# Side-chain choices in a minibinder against an ATPase with chaperone activity

The target is an ATPase with chaperone activity, or possibly one domain of it: MYEENQSEIPESFMKLYVKPHQHKPSLPRAELTRRYELCEDLANMLVDTVSTQQFQLGITEDDALEKCWRGLQTQPDLVNGAESFWVVCRLAELLGWPLPESTWA

The starting design is a minibinder of 85 residues: SKEAQYELLRILLAKFGRIIAGSEPERRPALQAIYDVLAGKVEKREDPQEIFKEGARRLKEFIDATEKPSGKIRMLAFVFQLRAN

Here is the predicted structure of the unmutated complex.
Amino acid sequence: MYEENQSEIPESFMKLYVKPHQHKPSLPRAELTRRYELCEDLANMLVDTVSTQQFQLGITEDDALEKCWRGLQTQPDLVNGAESFWVVCRLAELLGWPLPESTWA
Amino acid sequence: SKEAQYELLRILLAKFGRIIAGSEPERRPALQAIYDVLAGKVEKREDPQEIFKEGARRLKEFIDATEKPSGKIRMLAFVFQLRAN
Repeated sequence: MYEENQSEIPESFMKLYVKPHQHKPSLPRAELTRRYELCEDLANMLVDTVSTQQFQLGITEDDALEKCWRGLQTQPDLVNGAESFWVVCRLAELLGWPLPESTWA
Repeated sequence: SKEAQYELLRILLAKFGRIIAGSEPERRPALQAIYDVLAGKVEKREDPQEIFKEGARRLKEFIDATEKPSGKIRMLAFVFQLRAN
């Protein structure tokens, strides 16, 4: 199983760095890859944390994702705003939860 | 449940151990000290909520004292802080 692991960055992540009316990301490929891998790792690391928090607090799936998203807003050195929403959407996918609404802001 | 929280802490500590191994040698002693404190508290079955708070505090202190801390340490600190809240 040789890796086809030239990191295929998902279009959803690529779009975070493509300005309106443009077709190319605003970051060099190496930096874009580094940002993507960090955000993907972050989402995976949050799966167990957010799912157990949701259960323990007795809140909805949407509330748990929003709580996580608000926490990410306090960490600008980790992720920017667009990345934080992407991370929460990716987290929802990993958990099998409904995707959050884009009206968070 | 407390048992679910200890299991999460063990998962996070395993990730922490791998992060330490991949860290620059000059950073490993400080990170190892944090790891040892948290692992000891888990082994003694101290209150999991207090362990999350302690981990969040110690990791933040490390980040604040470190020039260009890694993204992986920042991620770990965030996860501990999220549970500490």

All structures and outcomes described here are computed predictions rather than measurements, and real binding may differ.

## The nonpolar patch facing binder helix 4

The first round mutates binder phenylalanine 78 to isoleucine. The original ring, on helix 4, rests against the target's Leu46, Gly71, Leu72, Gln75 and Leu78. The result is a predicted loss relative to the starting design. The mutant cannot be placed reliably on the target, so its contacts are unknown. Isoleucine is also nonpolar, which suggests that its shape, branched close to the backbone, suits this patch poorly.

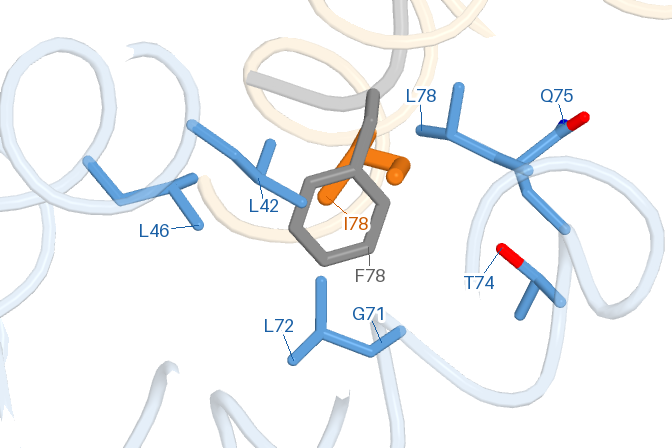
Binder phenylalanine 78 (gray) to isoleucine (orange), with target residues including Leu46, Gly71, Leu72 and Gln75 in blue. In every panel, a dashed line is a polar contact in that particular model; the text follows the consensus of the predictions, so the two can differ.

The second round changes the same ring, binder phenylalanine 78, to threonine. This variant is predicted to bind more weakly, and it too lacks a dependable modelled position. Threonine shares isoleucine's early branch, is smaller, and would probably bring a hydroxyl among the target's leucines.

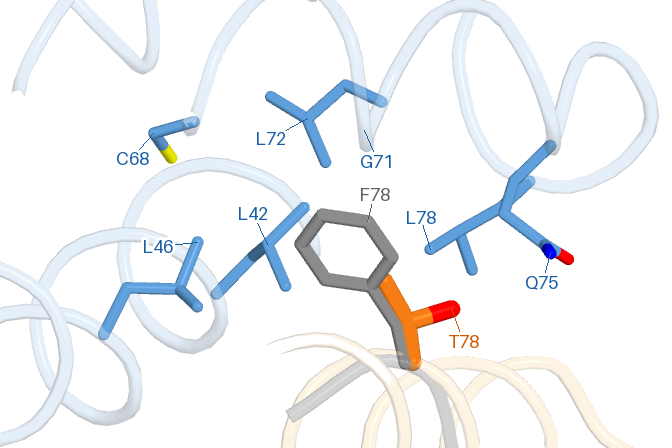
Binder phenylalanine 78 to threonine, beside target Leu46, Cys68, Leu72 and Leu78.

Next, at the same leucine-rich patch, comes binder phenylalanine 78 to asparagine. The predicted loss is large, and the starting sequence remains the working design. There is no trustworthy complex to inspect, but an amide is costly to take out of water, and leucine side chains offer no hydrogen bonds in return.

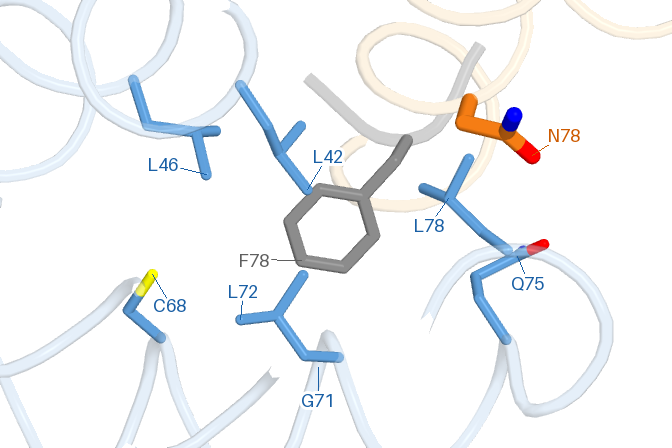
Binder phenylalanine 78 to asparagine, with target Leu46, Gly71, Leu72 and Gln75.

One helical turn away, round four mutates binder methionine 75 to glutamine. The methionine lies against target Asp41 and Leu42. The modelled interface deteriorates, so methionine stays. The mutant's placement is uncertain, but since the two side chains are similar in length, added polarity near target Leu42 is the likely cause.

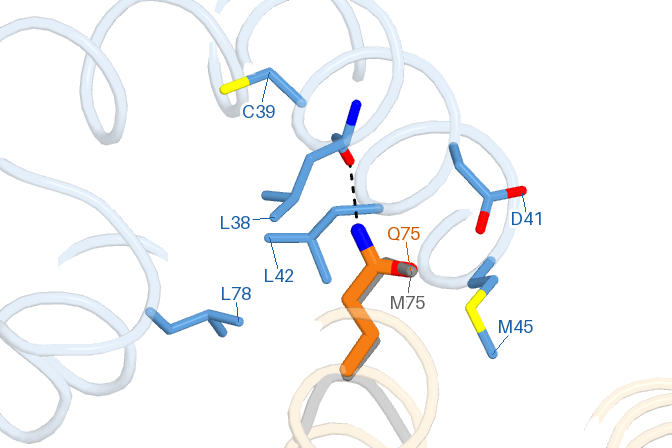
Binder methionine 75 to glutamine, near target Leu38, Asp41, Leu42 and Met45.

## Along the target helix from Asp41 to Gln56

Round five changes binder valine 79 to alanine, at a helix 4 position that contacts target Met45 and Thr49. The mutation brings a predicted gain and enters the working design. Alanine only grazes target Met45, Leu46 and Thr49, but contacts form around it: binder Ile11 meets target Asp48, binder Arg74 meets target Leu78, and binder Leu76 meets target Met45. Binder Phe78 loses touch with target Leu78. A smaller side chain here may let the neighbouring residues settle closer to the target.

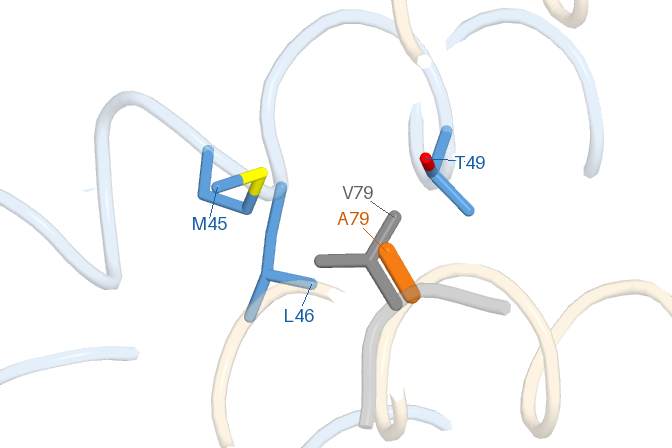
Binder valine 79 to alanine, facing target Met45, Leu46 and Thr49.

On helix 1, round six takes binder glutamine 5 to leucine. The glutamine scarcely reaches target Gln56. The variant is predicted to bind more tightly, and Leu5 is carried forward with Ala79. Leucine lies against target Gln56, while binder Arg83 gives up its hydrogen bond to that residue and its packing against target Thr49. The new contact apparently outweighs these losses, perhaps because the carbon stem of a glutamine can support a nonpolar partner.

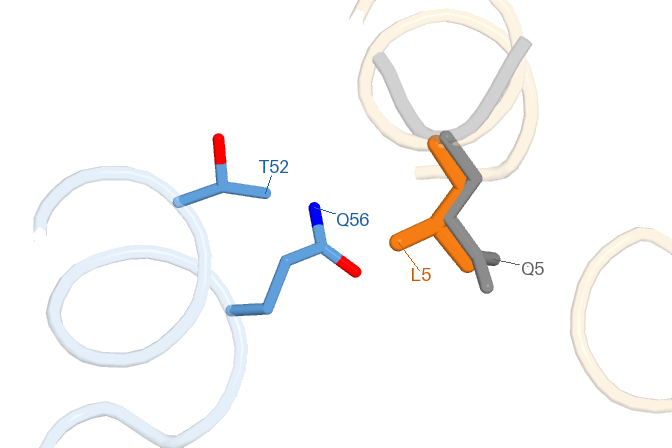
Binder glutamine 5 to leucine, with target Thr52 and Gln56.

Round seven mutates binder phenylalanine 78 to leucine. In the working design the ring touches target Leu46, Gly71, Leu72 and Gln75. Predicted binding is essentially unchanged, and phenylalanine is retained. Leucine keeps the contacts with target Leu46 and Gln75, and binder Arg74 comes to rest on target Asp77. An aromatic ring therefore seems dispensable if its replacement is nonpolar and, unlike isoleucine, branches farther from the backbone.

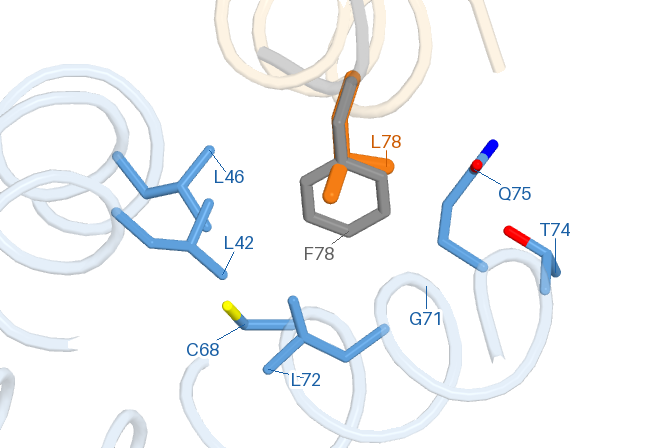
Binder phenylalanine 78 to leucine, among target Leu46, Gly71, Leu72 and Gln75.

Round eight changes binder lysine 15 to methionine, where helix 1 leans on target Met45. A large predicted loss follows, and the lysine is kept. The new side chain still touches target Met45, binder Leu76 no longer does, and binder Arg83 regains target Thr49. These modest shifts do not explain so large an effect.

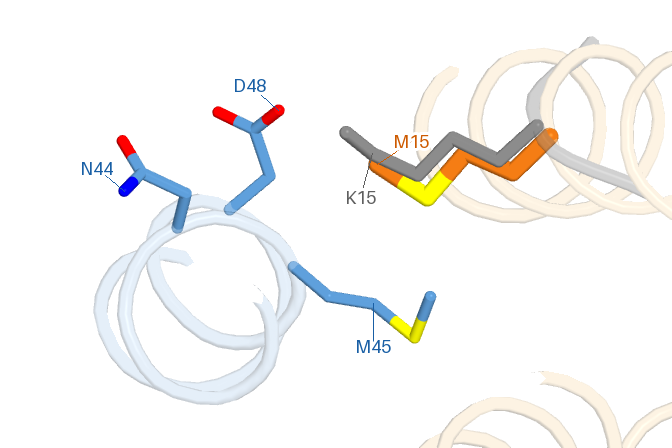
Binder lysine 15 to methionine, beside target Asn44, Met45 and Asp48.

In round nine the mutation is binder leucine 82 to serine. This helix 4 leucine nestles against target Thr49 and Cys68, and its backbone forms a hydrogen bond with target Gln53. The variant is predicted to bind much more weakly. Serine preserves the backbone bond but loses the side-chain packing, which suggests that the nonpolar bulk of leucine matters greatly here.

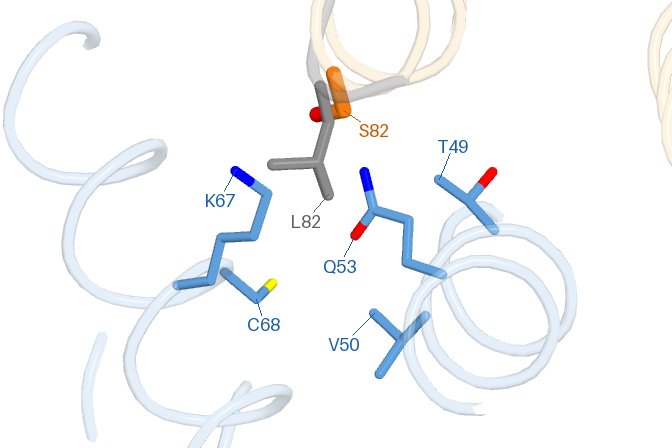
Binder leucine 82 to serine, with target Thr49, Gln53 and Cys68.

Round ten takes binder alanine 79 to leucine. The alanine sits just within reach of target Met45, Leu46 and Thr49. The modelled interface deteriorates sharply, and alanine remains. Leucine presses on target Met45 and Leu46, binder Arg74 gains packing and a salt bridge with target Asp77, and binder Arg83 meets target Thr49. However, binder Leu76 parts from target Met45, and binder Leu82 from target Cys68. As the comparison with valine also implies, bulk here probably wedges the helices apart at the expense of more valuable contacts.

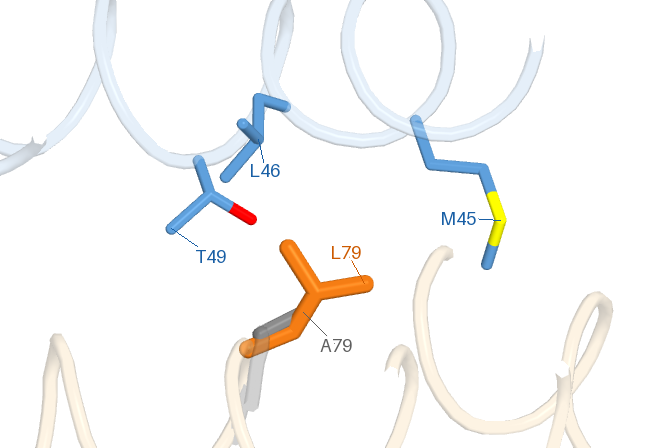
Binder alanine 79 to leucine, opposite target Met45, Leu46 and Thr49.

Round eleven mutates binder leucine 5 to valine, shortening the side chain that rests on target Gln56. The outcome is a predicted loss. Valine merely brushes target Thr52 and Gln56, and binder Ile11 slips away from target Asp48. This position seems to need reach as well as nonpolar character, and it keeps its leucine.

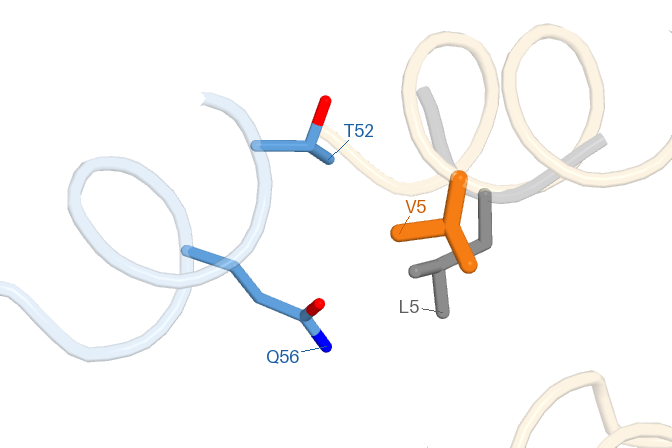
Binder leucine 5 to valine, near target Thr52 and Gln56.

Farther along helix 1, round twelve changes binder leucine 12 to methionine. The leucine makes only glancing contact with target Met45 and Thr49. The mutant is predicted to bind more weakly and is set aside. Methionine just skims target Thr49, and binder Leu76 loses its contact with target Met45. Leucine may act indirectly, by holding nearby binder side chains in place.

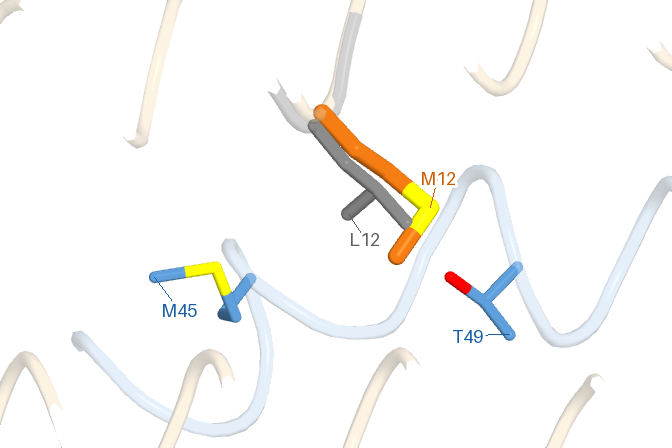
Binder leucine 12 to methionine, with target Met45 and Thr49.

Round thirteen mutates binder lysine 72 to asparagine. From helix 4, the lysine forms a salt bridge with target Asp41. The modelled interface deteriorates, so lysine stays. Shorter and uncharged, asparagine makes only faint contact with target Met45, and the missing charge pair is the simplest explanation.

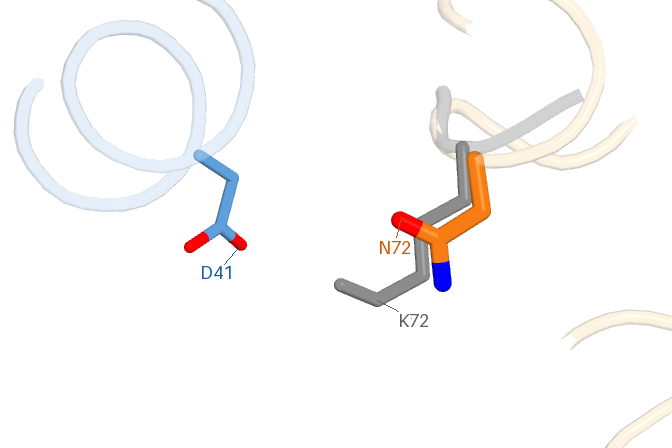
Binder lysine 72 to asparagine, shown with target Asp41.

## Binder helix 4 beside target Gln53 and the Asp77 loop

Round fourteen changes binder leucine 82 to lysine, replacing the side chain seated against target Thr49 and Cys68. The result is a large predicted loss. Lysine keeps those contacts and the backbone bond to target Gln53, and it even adds packing and a side-chain hydrogen bond with that glutamine. Elsewhere, binder Met75 loses target Leu38. The cost of partly burying a charge probably exceeds whatever the added contacts return.

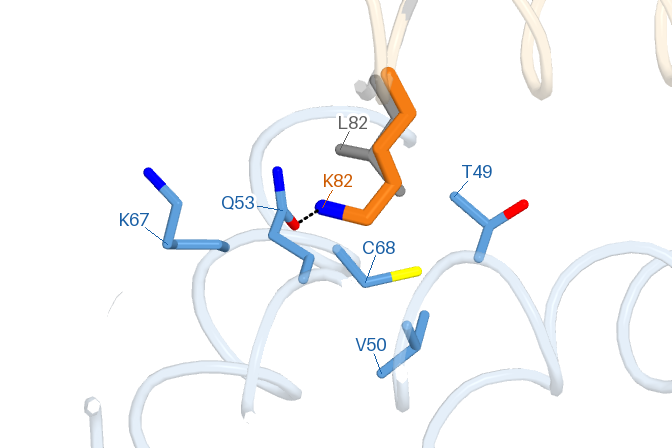
Binder leucine 82 to lysine, among target Thr49, Gln53, Lys67 and Cys68.

Round fifteen takes binder arginine 74 to methionine. The arginine lies against Leu78 in a target loop. The modelled interface holds steady, and the working design keeps arginine. Methionine makes the same contact, suggesting that a long side chain serves here with or without a charge.

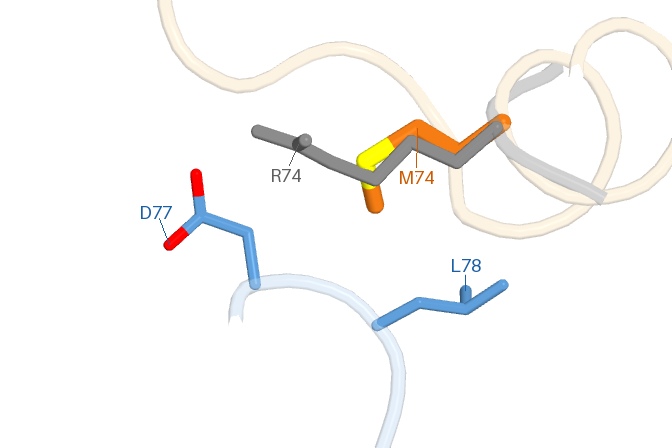
Binder arginine 74 to methionine, next to target Asp77 and Leu78.

Round sixteen mutates binder leucine 82 to threonine, again at the site bordered by target Thr49 and Cys68. This variant is predicted to bind far more weakly, leaving leucine in place. Threonine retains target Thr49 and the backbone bond to target Gln53, but falls short of target Cys68. Together with serine and lysine, it points to a need for both sufficient size and nonpolar character.

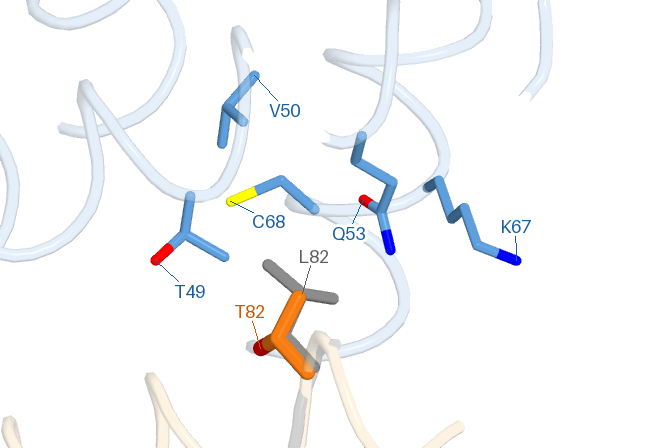
Binder leucine 82 to threonine, with target Thr49, Val50, Gln53 and Cys68.

Round seventeen changes binder arginine 83 to methionine. In the working design the arginine is only in loose contact with target Thr49, Gln53 and Gln56. The predicted gain is large, and the mutation is carried forward. Methionine settles against target Thr49 and Gln53. This packing may help, as may the removal of a bulky charged group that has no good partner.

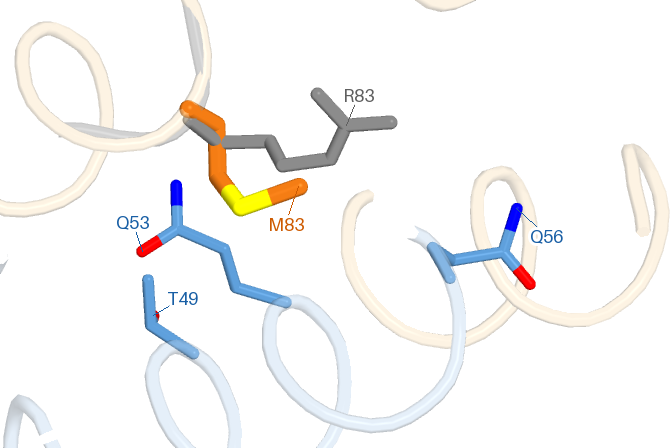
Binder arginine 83 to methionine, facing target Thr49, Gln53 and Gln56.

Round eighteen mutates binder methionine 83 to serine, trimming the side chain that now lies on target Thr49 and Gln53. Predicted binding stays about level, and methionine is retained. Serine forms a hydrogen bond with target Thr49, and binder Ala79 closes onto target Met45. Because such different residues fare alike, much of the preceding predicted gain probably comes from removing arginine.

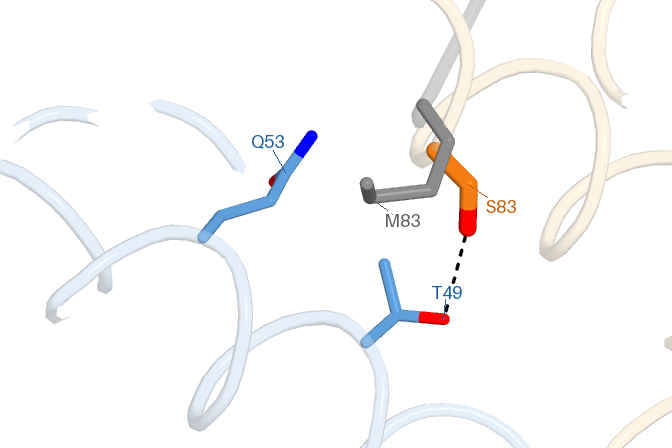
Binder methionine 83 to serine, beside target Thr49 and Gln53.

## The interface as a whole

The best design combines glutamine 5 to leucine, valine 79 to alanine and arginine 83 to methionine, and it is predicted to bind much more tightly than the starting design, with a confidently modelled interface.

Its sequence is: SKEALYELLRILLAKFGRIIAGSEPERRPALQAIYDVLAGKVEKREDPQEIFKEGARRLKEFIDATEKPSGKIRMLAFAFQLMAN

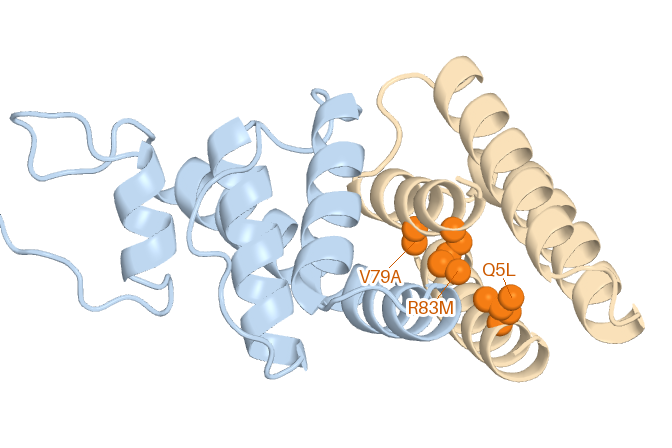
The whole final complex, with the target in pale blue, the binder in pale orange and the side chains that differ from the start as orange spheres.

Against this target, the predictions favor a nonpolar face on binder helix 4. Binder Met75 covers target Leu38, Asp41, Leu42 and Met45, binder Phe78 occupies the patch around target Leu46 and Leu72, and binder Leu82 spans target Thr49 and Cys68. Leucine is an acceptable substitute at binder position 78, whereas isoleucine there, and every polar replacement tried at these three positions, brings a predicted loss. Binder position 79 does best when small, with alanine preferred to valine or leucine.

Around this core, the predictions favor binder Lys72 for its salt bridge with target Asp41, and methionine or serine over arginine at binder position 83. Binder position 74 accepts either arginine or methionine. On helix 1, they favor a leucine at position 5 that reaches target Gln56, and they disfavor methionine in place of binder Leu12 or Lys15. Binder Leu8 and Ile11 also meet the target around Asp48, although neither is varied. Extra contacts are not expected to pay when they come from crowding binder position 79 or placing a lysine at binder position 82.